Mutations in a nanobody against a Fusobacterium PepSY-like protein

A lysine projected from a helix at the heart of the binding site, among charged and hydrophobic neighbours. It belonged to the target, a beta-lactamase-inhibitor-like PepSY-like domain-containing protein from Fusobacterium. All structures and changes in binding described here came from computation rather than experiment.

Target sequence: MKKLLIISLFIISALSFADNNPYDYVEDKLQLKYVELTDGKNKLDIDDIDVGSFNNKIYVNMEVEAFSGDGGWSKFDKASYDKIATQIADDIRKMTNTSDKIEITLVLEREIGKDMLLHEGEY

Starting nanobody: QVQLQESGGGLVQAGGSLRLSCAASGSISNIDVMGWYRQAPGKQRELVAAINNIGITKYANSVKGRFTISRDNAANTVYLQMNSLKPEDTAVYYCNVFALLLSGEVGDYWGQGTQVTVSS

The two are predicted to dock like this:
Amino acid sequence: MKKLLIISLFIISALSFADNNPYDYVEDKLQLKYVELTDGKNKLDIDDIDVGSFNNKIYVNMEVEAFSGDGGWSKFDKASYDKIATQIADDIRKMTNTSDKIEITLVLEREIGKDMLLHEGEY
Amino acid sequence: QVQLQESGGGLVQAGGSLRLSCAASGSISNIDVMGWYRQAPGKQRELVAAINNIGITKYANSVKGRFTISRDNAANTVYLQMNSLKPEDTAVYYCNVFALLLSGEVGDYWGQGTQVTVSS
Repeated sequence: MKKLLIISLFIISALSFADNNPYDYVEDKLQLKYVELTDGKNKLDIDDIDVGSFNNKIYVNMEVEAFSGDGGWSKFDKASYDKIATQIADDIRKMTNTSDKIEITLVLEREIGKDMLLHEGEY
Repeated sequence: QVQLQESGGGLVQAGGSLRLSCAASGSISNIDVMGWYRQAPGKQRELVAAINNIGITKYANSVKGRFTISRDNAANTVYLQMNSLKPEDTAVYYCNVFALLLSGEVGDYWGQGTQVTVSS
């Protein structure tokens, strides 16, 4: 609930600054570089990556998709996910010249079922 | 370090065509994304087109159907074929490369820009 309110405020803030969003450039690069999550055995297709800031902290919302269920997330190697999330955070820090930790939220969009929070962490 | 060599800009009449190219050189392991941004006077820089290392592309809505991005991975070169040019395409076009260096560091590199002027 509280984290969803922060994500909602981030989305509203991004819409308020859509023509001047300083993270459009970052999003373009990330969306082209990161097209899937894989641990070598399991795959999740990345549908979208949104980047913004709130209270001088950078937030990332990463959306993966599945038909139903958890998309295979329960079988996905979490250490492999943390490596990918760290790479995304490092790329953002390079592109924005910051050294801050970055909050990354992973959300599953399902054709059958509601959206599902899979993971959130700071990287 | 990476150097970008841009070419292909100039003056063209509306309805004409130009082809931009940008060659990247240096201690590069892999180029993840290559592309073109543009900036007209008094406006913010905007994406024109970008392409990843397996050919997935992204285009600004204003150029879809008129511009085509392509890359030659062996030559580390990106091209932008600009057809049906309009006066509103007038801008400085910047090559951009997002790359993994041989050092293991990721880098974001920009060309110096090339002027495209479309007269009516």

Residues were numbered sequentially along each chain, not by an antibody scheme. In the starting model that lysine, Lys29, was hydrogen-bonded by the nanobody's Tyr37 and Asn96 and flanked by its Phe98. CDR1 met the target's Lys33, CDR2 lay around its Leu32, and framework aromatics rested against its Tyr25. Each mutant was made from the best design so far, and mutations were carried forward only where stated.

The first mutation was lysine 58 to histidine, in CDR2. The lysine had formed a salt bridge with the target's Asp28, hydrogen-bonded to Gln31 and leaned on Leu32. The predicted interaction suffered greatly. No reliable bound arrangement emerged, perhaps because a short, largely neutral ring could not stand in for a long cationic side chain.

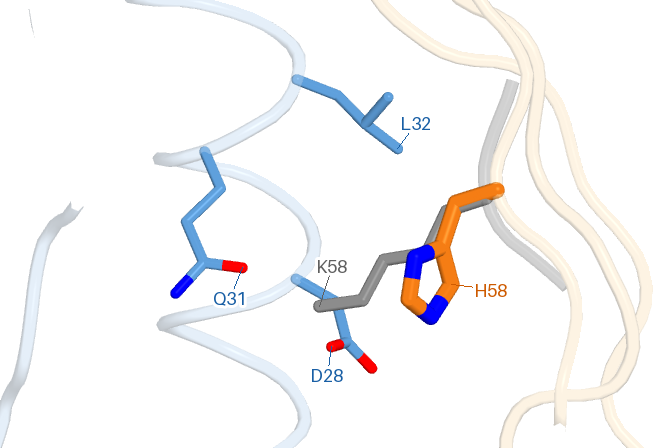
Lysine 58 to histidine, overlaid on the earlier pose, with the old side chain gray, the new one orange and target Asp28, Gln31 and Leu32 blue. Throughout, dashed lines are the polar contacts of just the one model drawn; the text counts only contacts that most of the models share.

Isoleucine 56 to methionine in CDR2 was paired with leucine 100 to glutamine in CDR3. The isoleucine had touched the target's Val35, whereas the leucine had no stable partner. Together they shifted predicted binding favorably, and both were kept. Met56 stayed on Val35 and Gln100 remained unengaged. Elsewhere, the nanobody's Asp108 gained a salt bridge to target Lys29 and contact with Met95, while its Val33 and Tyr37 let go of Lys29 and its Asn96 lost a hydrogen bond to Tyr25. The new charge pair may have outweighed those losses, but neither mutation could be credited alone.

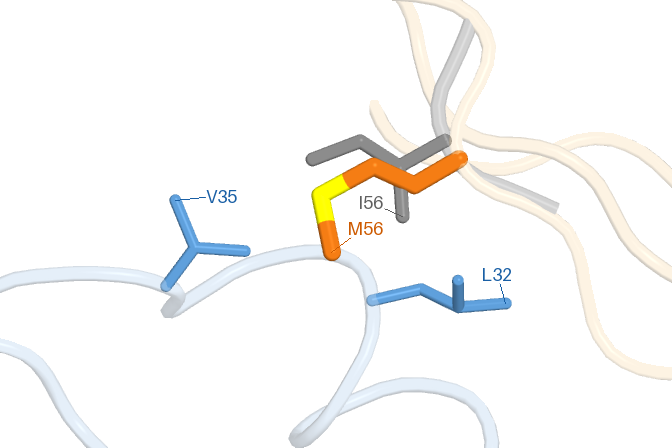
Isoleucine 56 to methionine beside target Leu32 and Val35.

Glycine 107 to serine altered a CDR3 residue that had only grazed the target's Lys94. In simulations, this mutant bound far less favorably than the best design so far. The serine found no lasting contact, and although the nanobody's Val33 regained Lys29, its Asp108 left Lys29 and Met95 for Tyr25. Adding a side chain may have disturbed a loop shape that depended on glycine's backbone freedom.

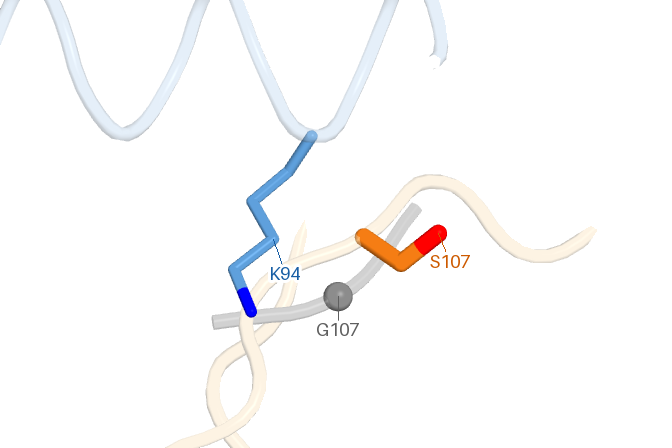
Glycine 107 to serine near target Lys94.

The next mutant combined threonine 57 to valine in CDR2 with phenylalanine 98 to leucine and alanine 99 to valine in CDR3. The threonine had brushed target Leu32, the phenylalanine had spanned Lys29, Lys33, Asp91 and Met95, and the alanine had no persistent contact. Of the mutant and its parent, the better predicted binder was the mutant, which became the best design so far. Leu98 retained Lys29 and Met95, Val57 and Val99 added no contacts, and the nanobody's Val106 settled against target Asp91 and Lys94. The smaller leucine possibly let the loop seat differently, though its effect was not isolated.

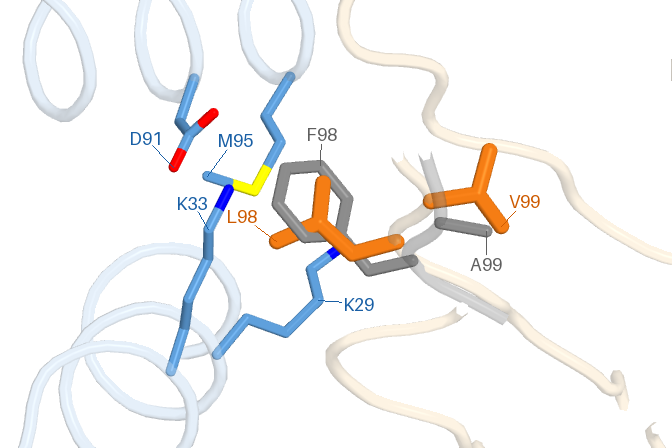
Phenylalanine 98 to leucine and alanine 99 to valine, with target Lys29, Lys33, Asp91 and Met95.

Glycine 107 to tyrosine revisited the position skimming the target's Lys94. The modelled interaction suffered severely. The ring still scarcely reached Lys94, and the nanobody's Val106 lost Asp91 and Lys94, although its Tyr37 gained a hydrogen bond to Asp28. Small and large replacements had each dislodged a neighbour, suggesting that the glycine served the conformation of the loop.

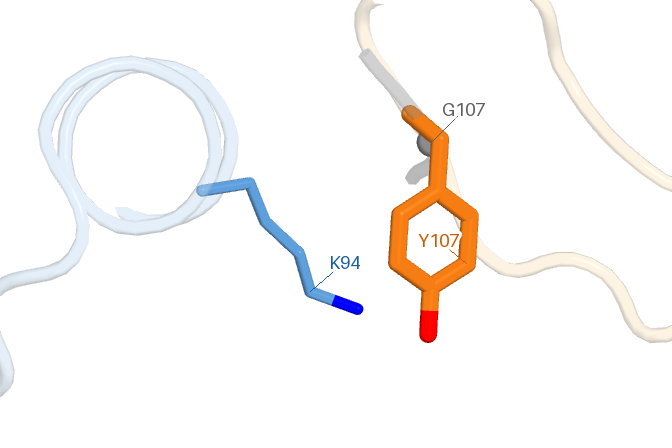
Glycine 107 to tyrosine near target Lys94.

Aspartate 32 to serine in CDR1 came with valine 106 to leucine and aspartate 108 to glutamate in CDR3. On the target, the old residues had respectively paired with Lys33, touched Asp91 and Lys94, and engaged Lys29 and Met95. The set shifted predicted binding unfavorably. Ser32 touched Lys33 without a salt bridge, Leu106 moved to target Gln87, and Glu108 preserved the aspartate's contacts. The lost charge pair or the displaced packing probably cost more than was recovered by new contacts from the nanobody's Tyr37 to Lys29 and its Lys58 to Gln31.

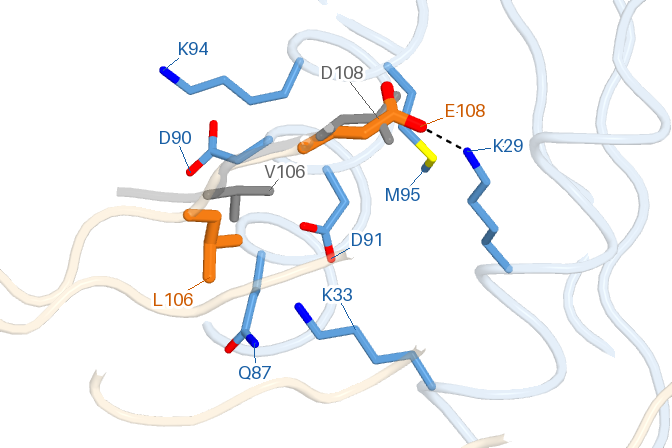
Aspartate 108 to glutamate and valine 106 to leucine, with target Lys29, Gln87, Asp91, Lys94 and Met95.

Aspartate 108 to arginine replaced the residue that paired with the target's Lys29 and lay against Met95. In simulations, the mutant bound far less favorably, and its position on the target was uncertain. Reversing the charge had presumably turned attraction to Lys29 into repulsion.

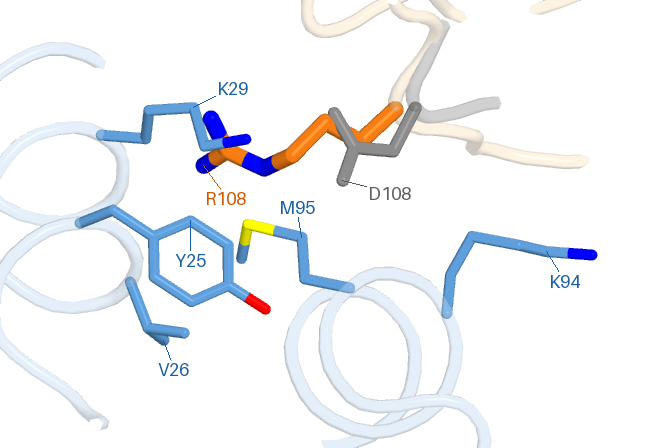
Aspartate 108 to arginine, overlaid on the earlier pose, with target Tyr25, Lys29, Lys94 and Met95.

Methionine 56 to asparagine changed the CDR2 side chain resting on the target's Val35. Of the two designs, the better predicted binder was the one with methionine. Asn56 made only glancing contact with target Leu32 and Val35. This hydrophobic patch, which both isoleucine and methionine had reached, seemed poorly served by a short polar amide.

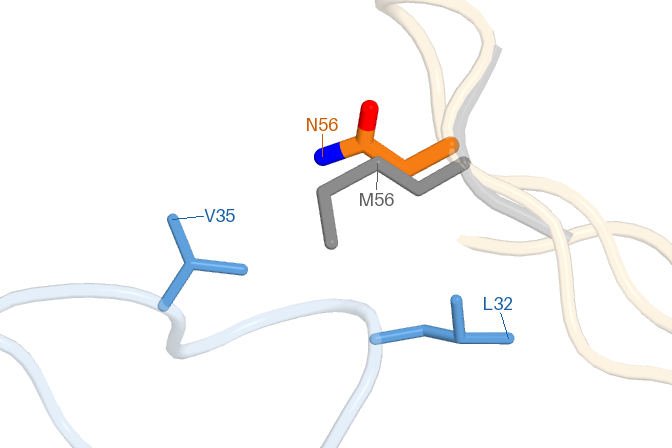
Methionine 56 to asparagine beside target Leu32 and Val35.

Aspartate 32 to leucine, valine 106 to lysine and glycine 107 to serine were introduced together. The aspartate had paired with target Lys33, the valine had met Asp91 and Lys94, and the glycine had grazed Lys94. The computed interaction deteriorated sharply, leaving no dependable model of the complex. The serine had already been costly alone, and losing a salt bridge while placing positive charge near Lys94 may have compounded it.

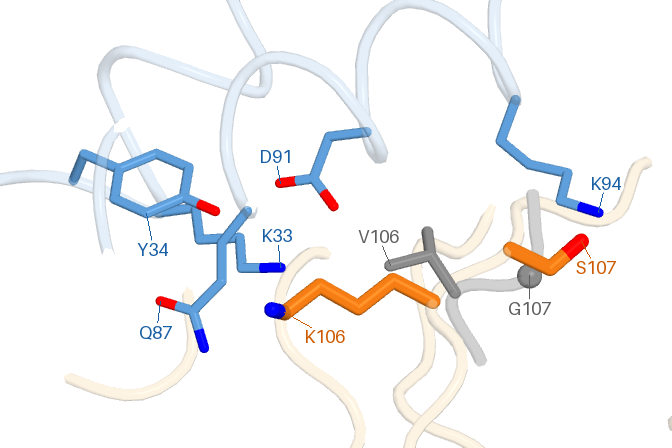
Valine 106 to lysine and glycine 107 to serine, overlaid on the earlier pose, with target Lys33, Asp91 and Lys94.

Aspartate 108 to histidine again replaced the partner of the target's Lys29 and Met95. It shifted predicted binding very unfavorably, and no contacts could be assigned with confidence. Because histidine is mostly uncharged, the result suggested that outright charge reversal was not needed to upset this position.

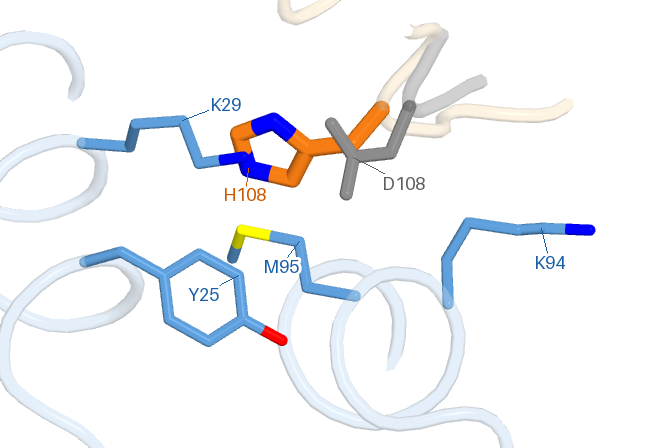
Aspartate 108 to histidine, overlaid on the earlier pose, with target Tyr25, Lys29, Lys94 and Met95.

Alanine 50 to phenylalanine in CDR2 accompanied valine 106 to tryptophan. The alanine had just reached the target's Leu32, and the valine had lain against Asp91 and Lys94. In simulations, the mutant bound much less favorably and found no well-defined orientation. Either aromatic side chain may have been too large for the space available.

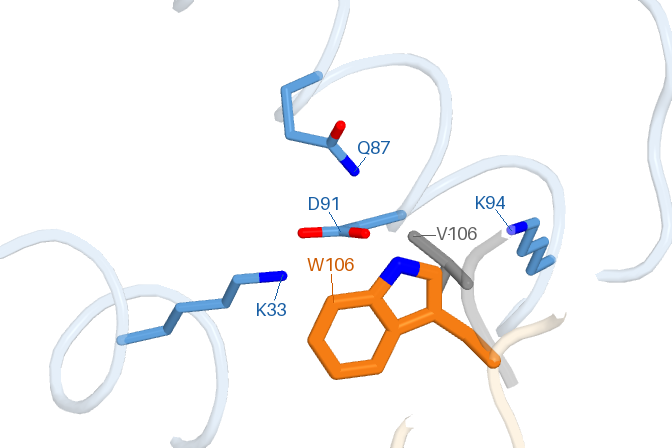
Valine 106 to tryptophan among target Lys33, Gln87, Asp91 and Lys94.

Another mutant carried valine 33 to isoleucine in CDR1, leucine 98 to serine and valine 106 to tyrosine. These positions had respectively touched the target's Leu32 and Lys33, its Lys29 and Met95, and its Asp91 and Lys94. The better predicted binder, by a wide margin, was the best design so far. The mutant could not be placed reliably. Loss of the leucine's nonpolar surface was one plausible cause, and crowding by the larger residues another.

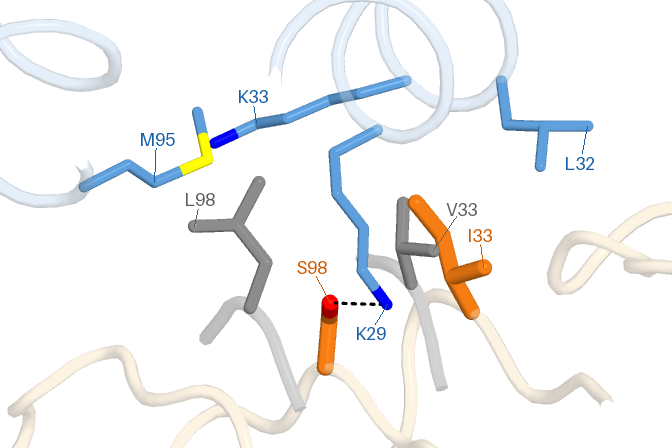
Valine 33 to isoleucine and leucine 98 to serine, with target Lys29, Leu32, Lys33 and Met95.

Aspartate 108 to tryptophan put an aromatic side chain where the acid had met the target's Lys29 and Met95. The predicted interaction suffered heavily, and the binding geometry was unresolved. Whatever the indole might have offered the methionine apparently could not offset its bulk and the missing negative charge.

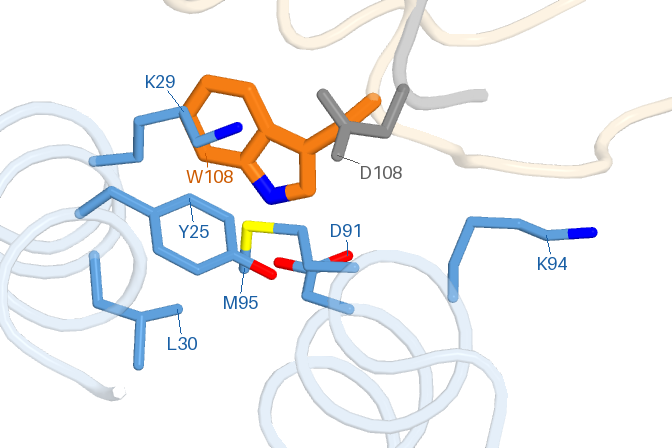
Aspartate 108 to tryptophan, overlaid on the earlier pose, with target Tyr25, Lys29, Asp91 and Met95.

Asparagine 96 to serine shortened a CDR3 residue that had both hydrogen-bonded to the target's Lys29 and pressed against it. The mutation shifted predicted binding favorably and was carried forward. Ser96 kept the hydrogen bond without the packing. The nanobody's Tyr37 gained a hydrogen bond to target Asp28, while its Lys58 came away from Leu32. A compact hydroxyl may have satisfied Lys29 while leaving more room for the surrounding polar groups.

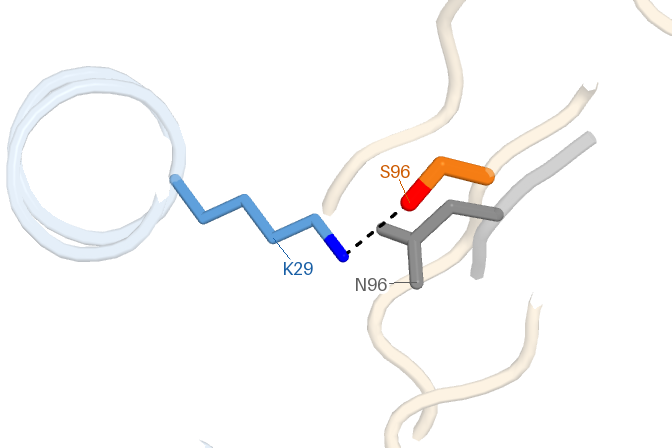
Asparagine 96 to serine beside target Lys29.

Aspartate 32 to serine, valine 33 to isoleucine and aspartate 108 to phenylalanine followed. The aspartates had formed salt bridges with the target's Lys33 and Lys29 respectively, and the valine had touched both lysines and Leu32. In simulations, this mutant bound far less favorably than the best design so far. It yielded no trustworthy complex, plausibly because both lysines had lost their acidic partners.

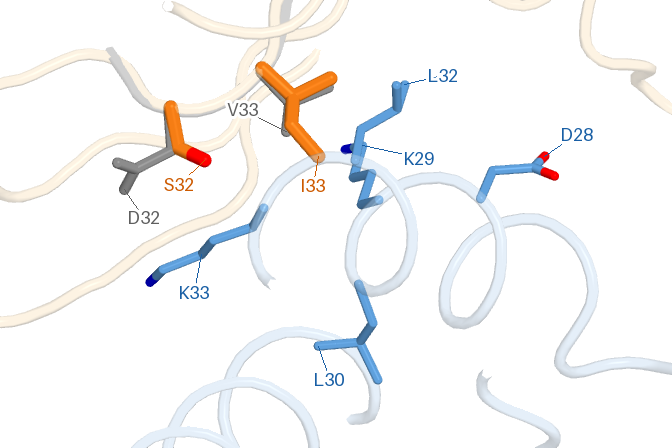
Valine 33 to isoleucine and aspartate 32 to serine, overlaid on the earlier pose, with target Lys29, Leu32 and Lys33.

Alanine 50 to valine was combined with lysine 58 to arginine and aspartate 108 to serine. The alanine had brushed target Leu32, the lysine had bonded to Asp28 and Gln31, and the aspartate had engaged Lys29 and Met95. Of parent and mutant, the parent was by far the better predicted binder. The mutant's contacts could not be established. Removing the acid fitted the earlier results at position 108, though either CDR2 mutation might also have contributed.

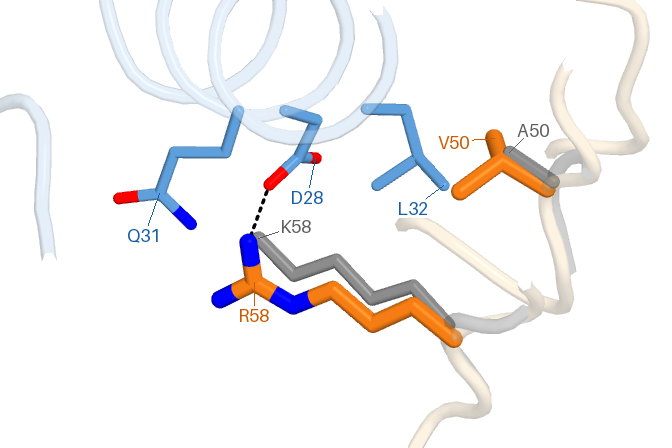
Lysine 58 to arginine and alanine 50 to valine, with target Asp28, Gln31 and Leu32.

Isoleucine 51 to leucine in CDR2 came with serine 96 to leucine and leucine 98 to proline. The isoleucine had lightly touched the target's Leu32, the serine had hydrogen-bonded to Lys29, and the leucine had lain on Lys29 and Met95. The modelled interaction suffered greatly, with no convincing placement on the target. A leucine side chain at 96 could not supply the hydrogen bond, and proline may have distorted CDR3, but the effects were not separated.

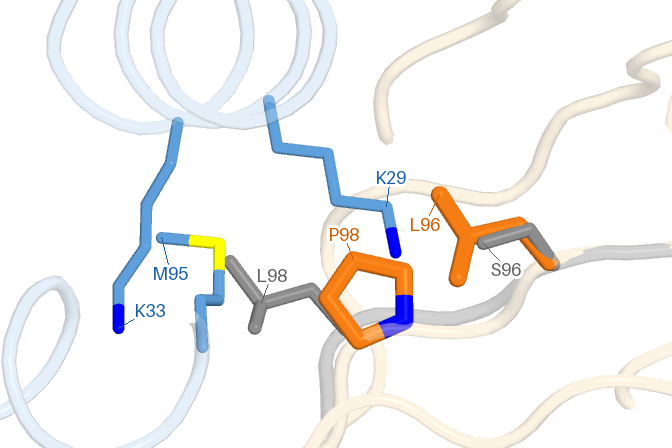
Leucine 98 to proline and serine 96 to leucine, overlaid on the earlier pose, with target Lys29, Lys33 and Met95.

Lysine 58 to serine changed the partner of the target's Asp28 and Gln31. It shifted predicted binding unfavorably. Ser58 lost both polar interactions and merely grazed target Leu32, while the nanobody's framework Leu47 came against Asp28. As with histidine, the likely deficit was in reach and charge, although the small serine may have been easier to accommodate.

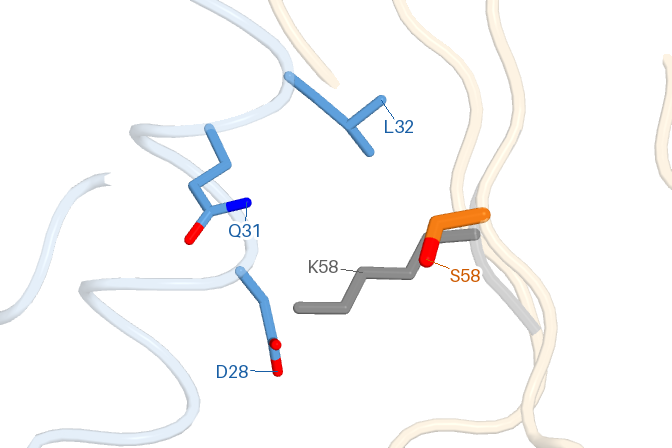
Lysine 58 to serine beside target Asp28, Gln31 and Leu32.

The best design overall carried isoleucine 56 to methionine, threonine 57 to valine, asparagine 96 to serine, phenylalanine 98 to leucine, alanine 99 to valine and leucine 100 to glutamine. It was predicted to bind far better than the starting nanobody, through a confidently modelled interface.

Final nanobody: QVQLQESGGGLVQAGGSLRLSCAASGSISNIDVMGWYRQAPGKQRELVAAINNIGMVKYANSVKGRFTISRDNAANTVYLQMNSLKPEDTAVYYCSVLVQLLSGEVGDYWGQGTQVTVSS

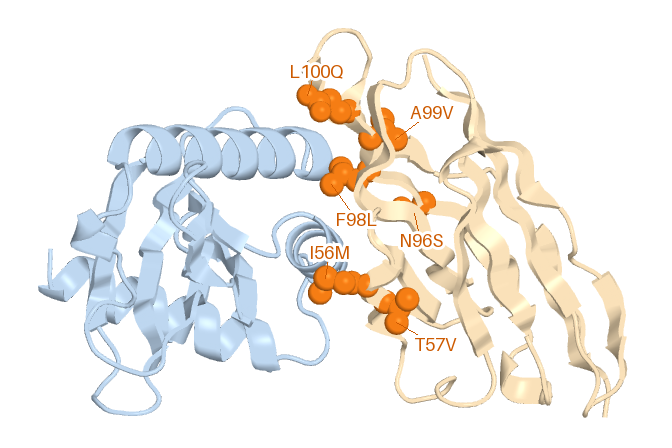
The final complex, with the target pale blue, the nanobody pale orange and side chains that differ from the start as orange spheres.

The predictions favored a binder that answered the charges on the target's helical surface, with an acid at 108 for Lys29, a lysine at 58 for Asp28 and Gln31 and, on evidence from combined mutations only, an acid at 32 for Lys33. They also favored a small hydrogen-bonding residue at 96 beside Lys29, a hydrophobic side chain at 56 against Val35, and glycine at 107. Moderately sized aliphatic residues at binder positions 33, 98 and 106 supplied the surrounding packing. The nanobody's Tyr37 and Trp110 on target Tyr25, and its Asn52 on the backbone of Leu32, completed the interface but were never varied. The predictions argued against neutral or positive residues at 108, short replacements at 58, a short polar residue at 56 and a side chain at 107, and, less certainly, against bulky aromatics at 50 and 106 or serine or proline at 98.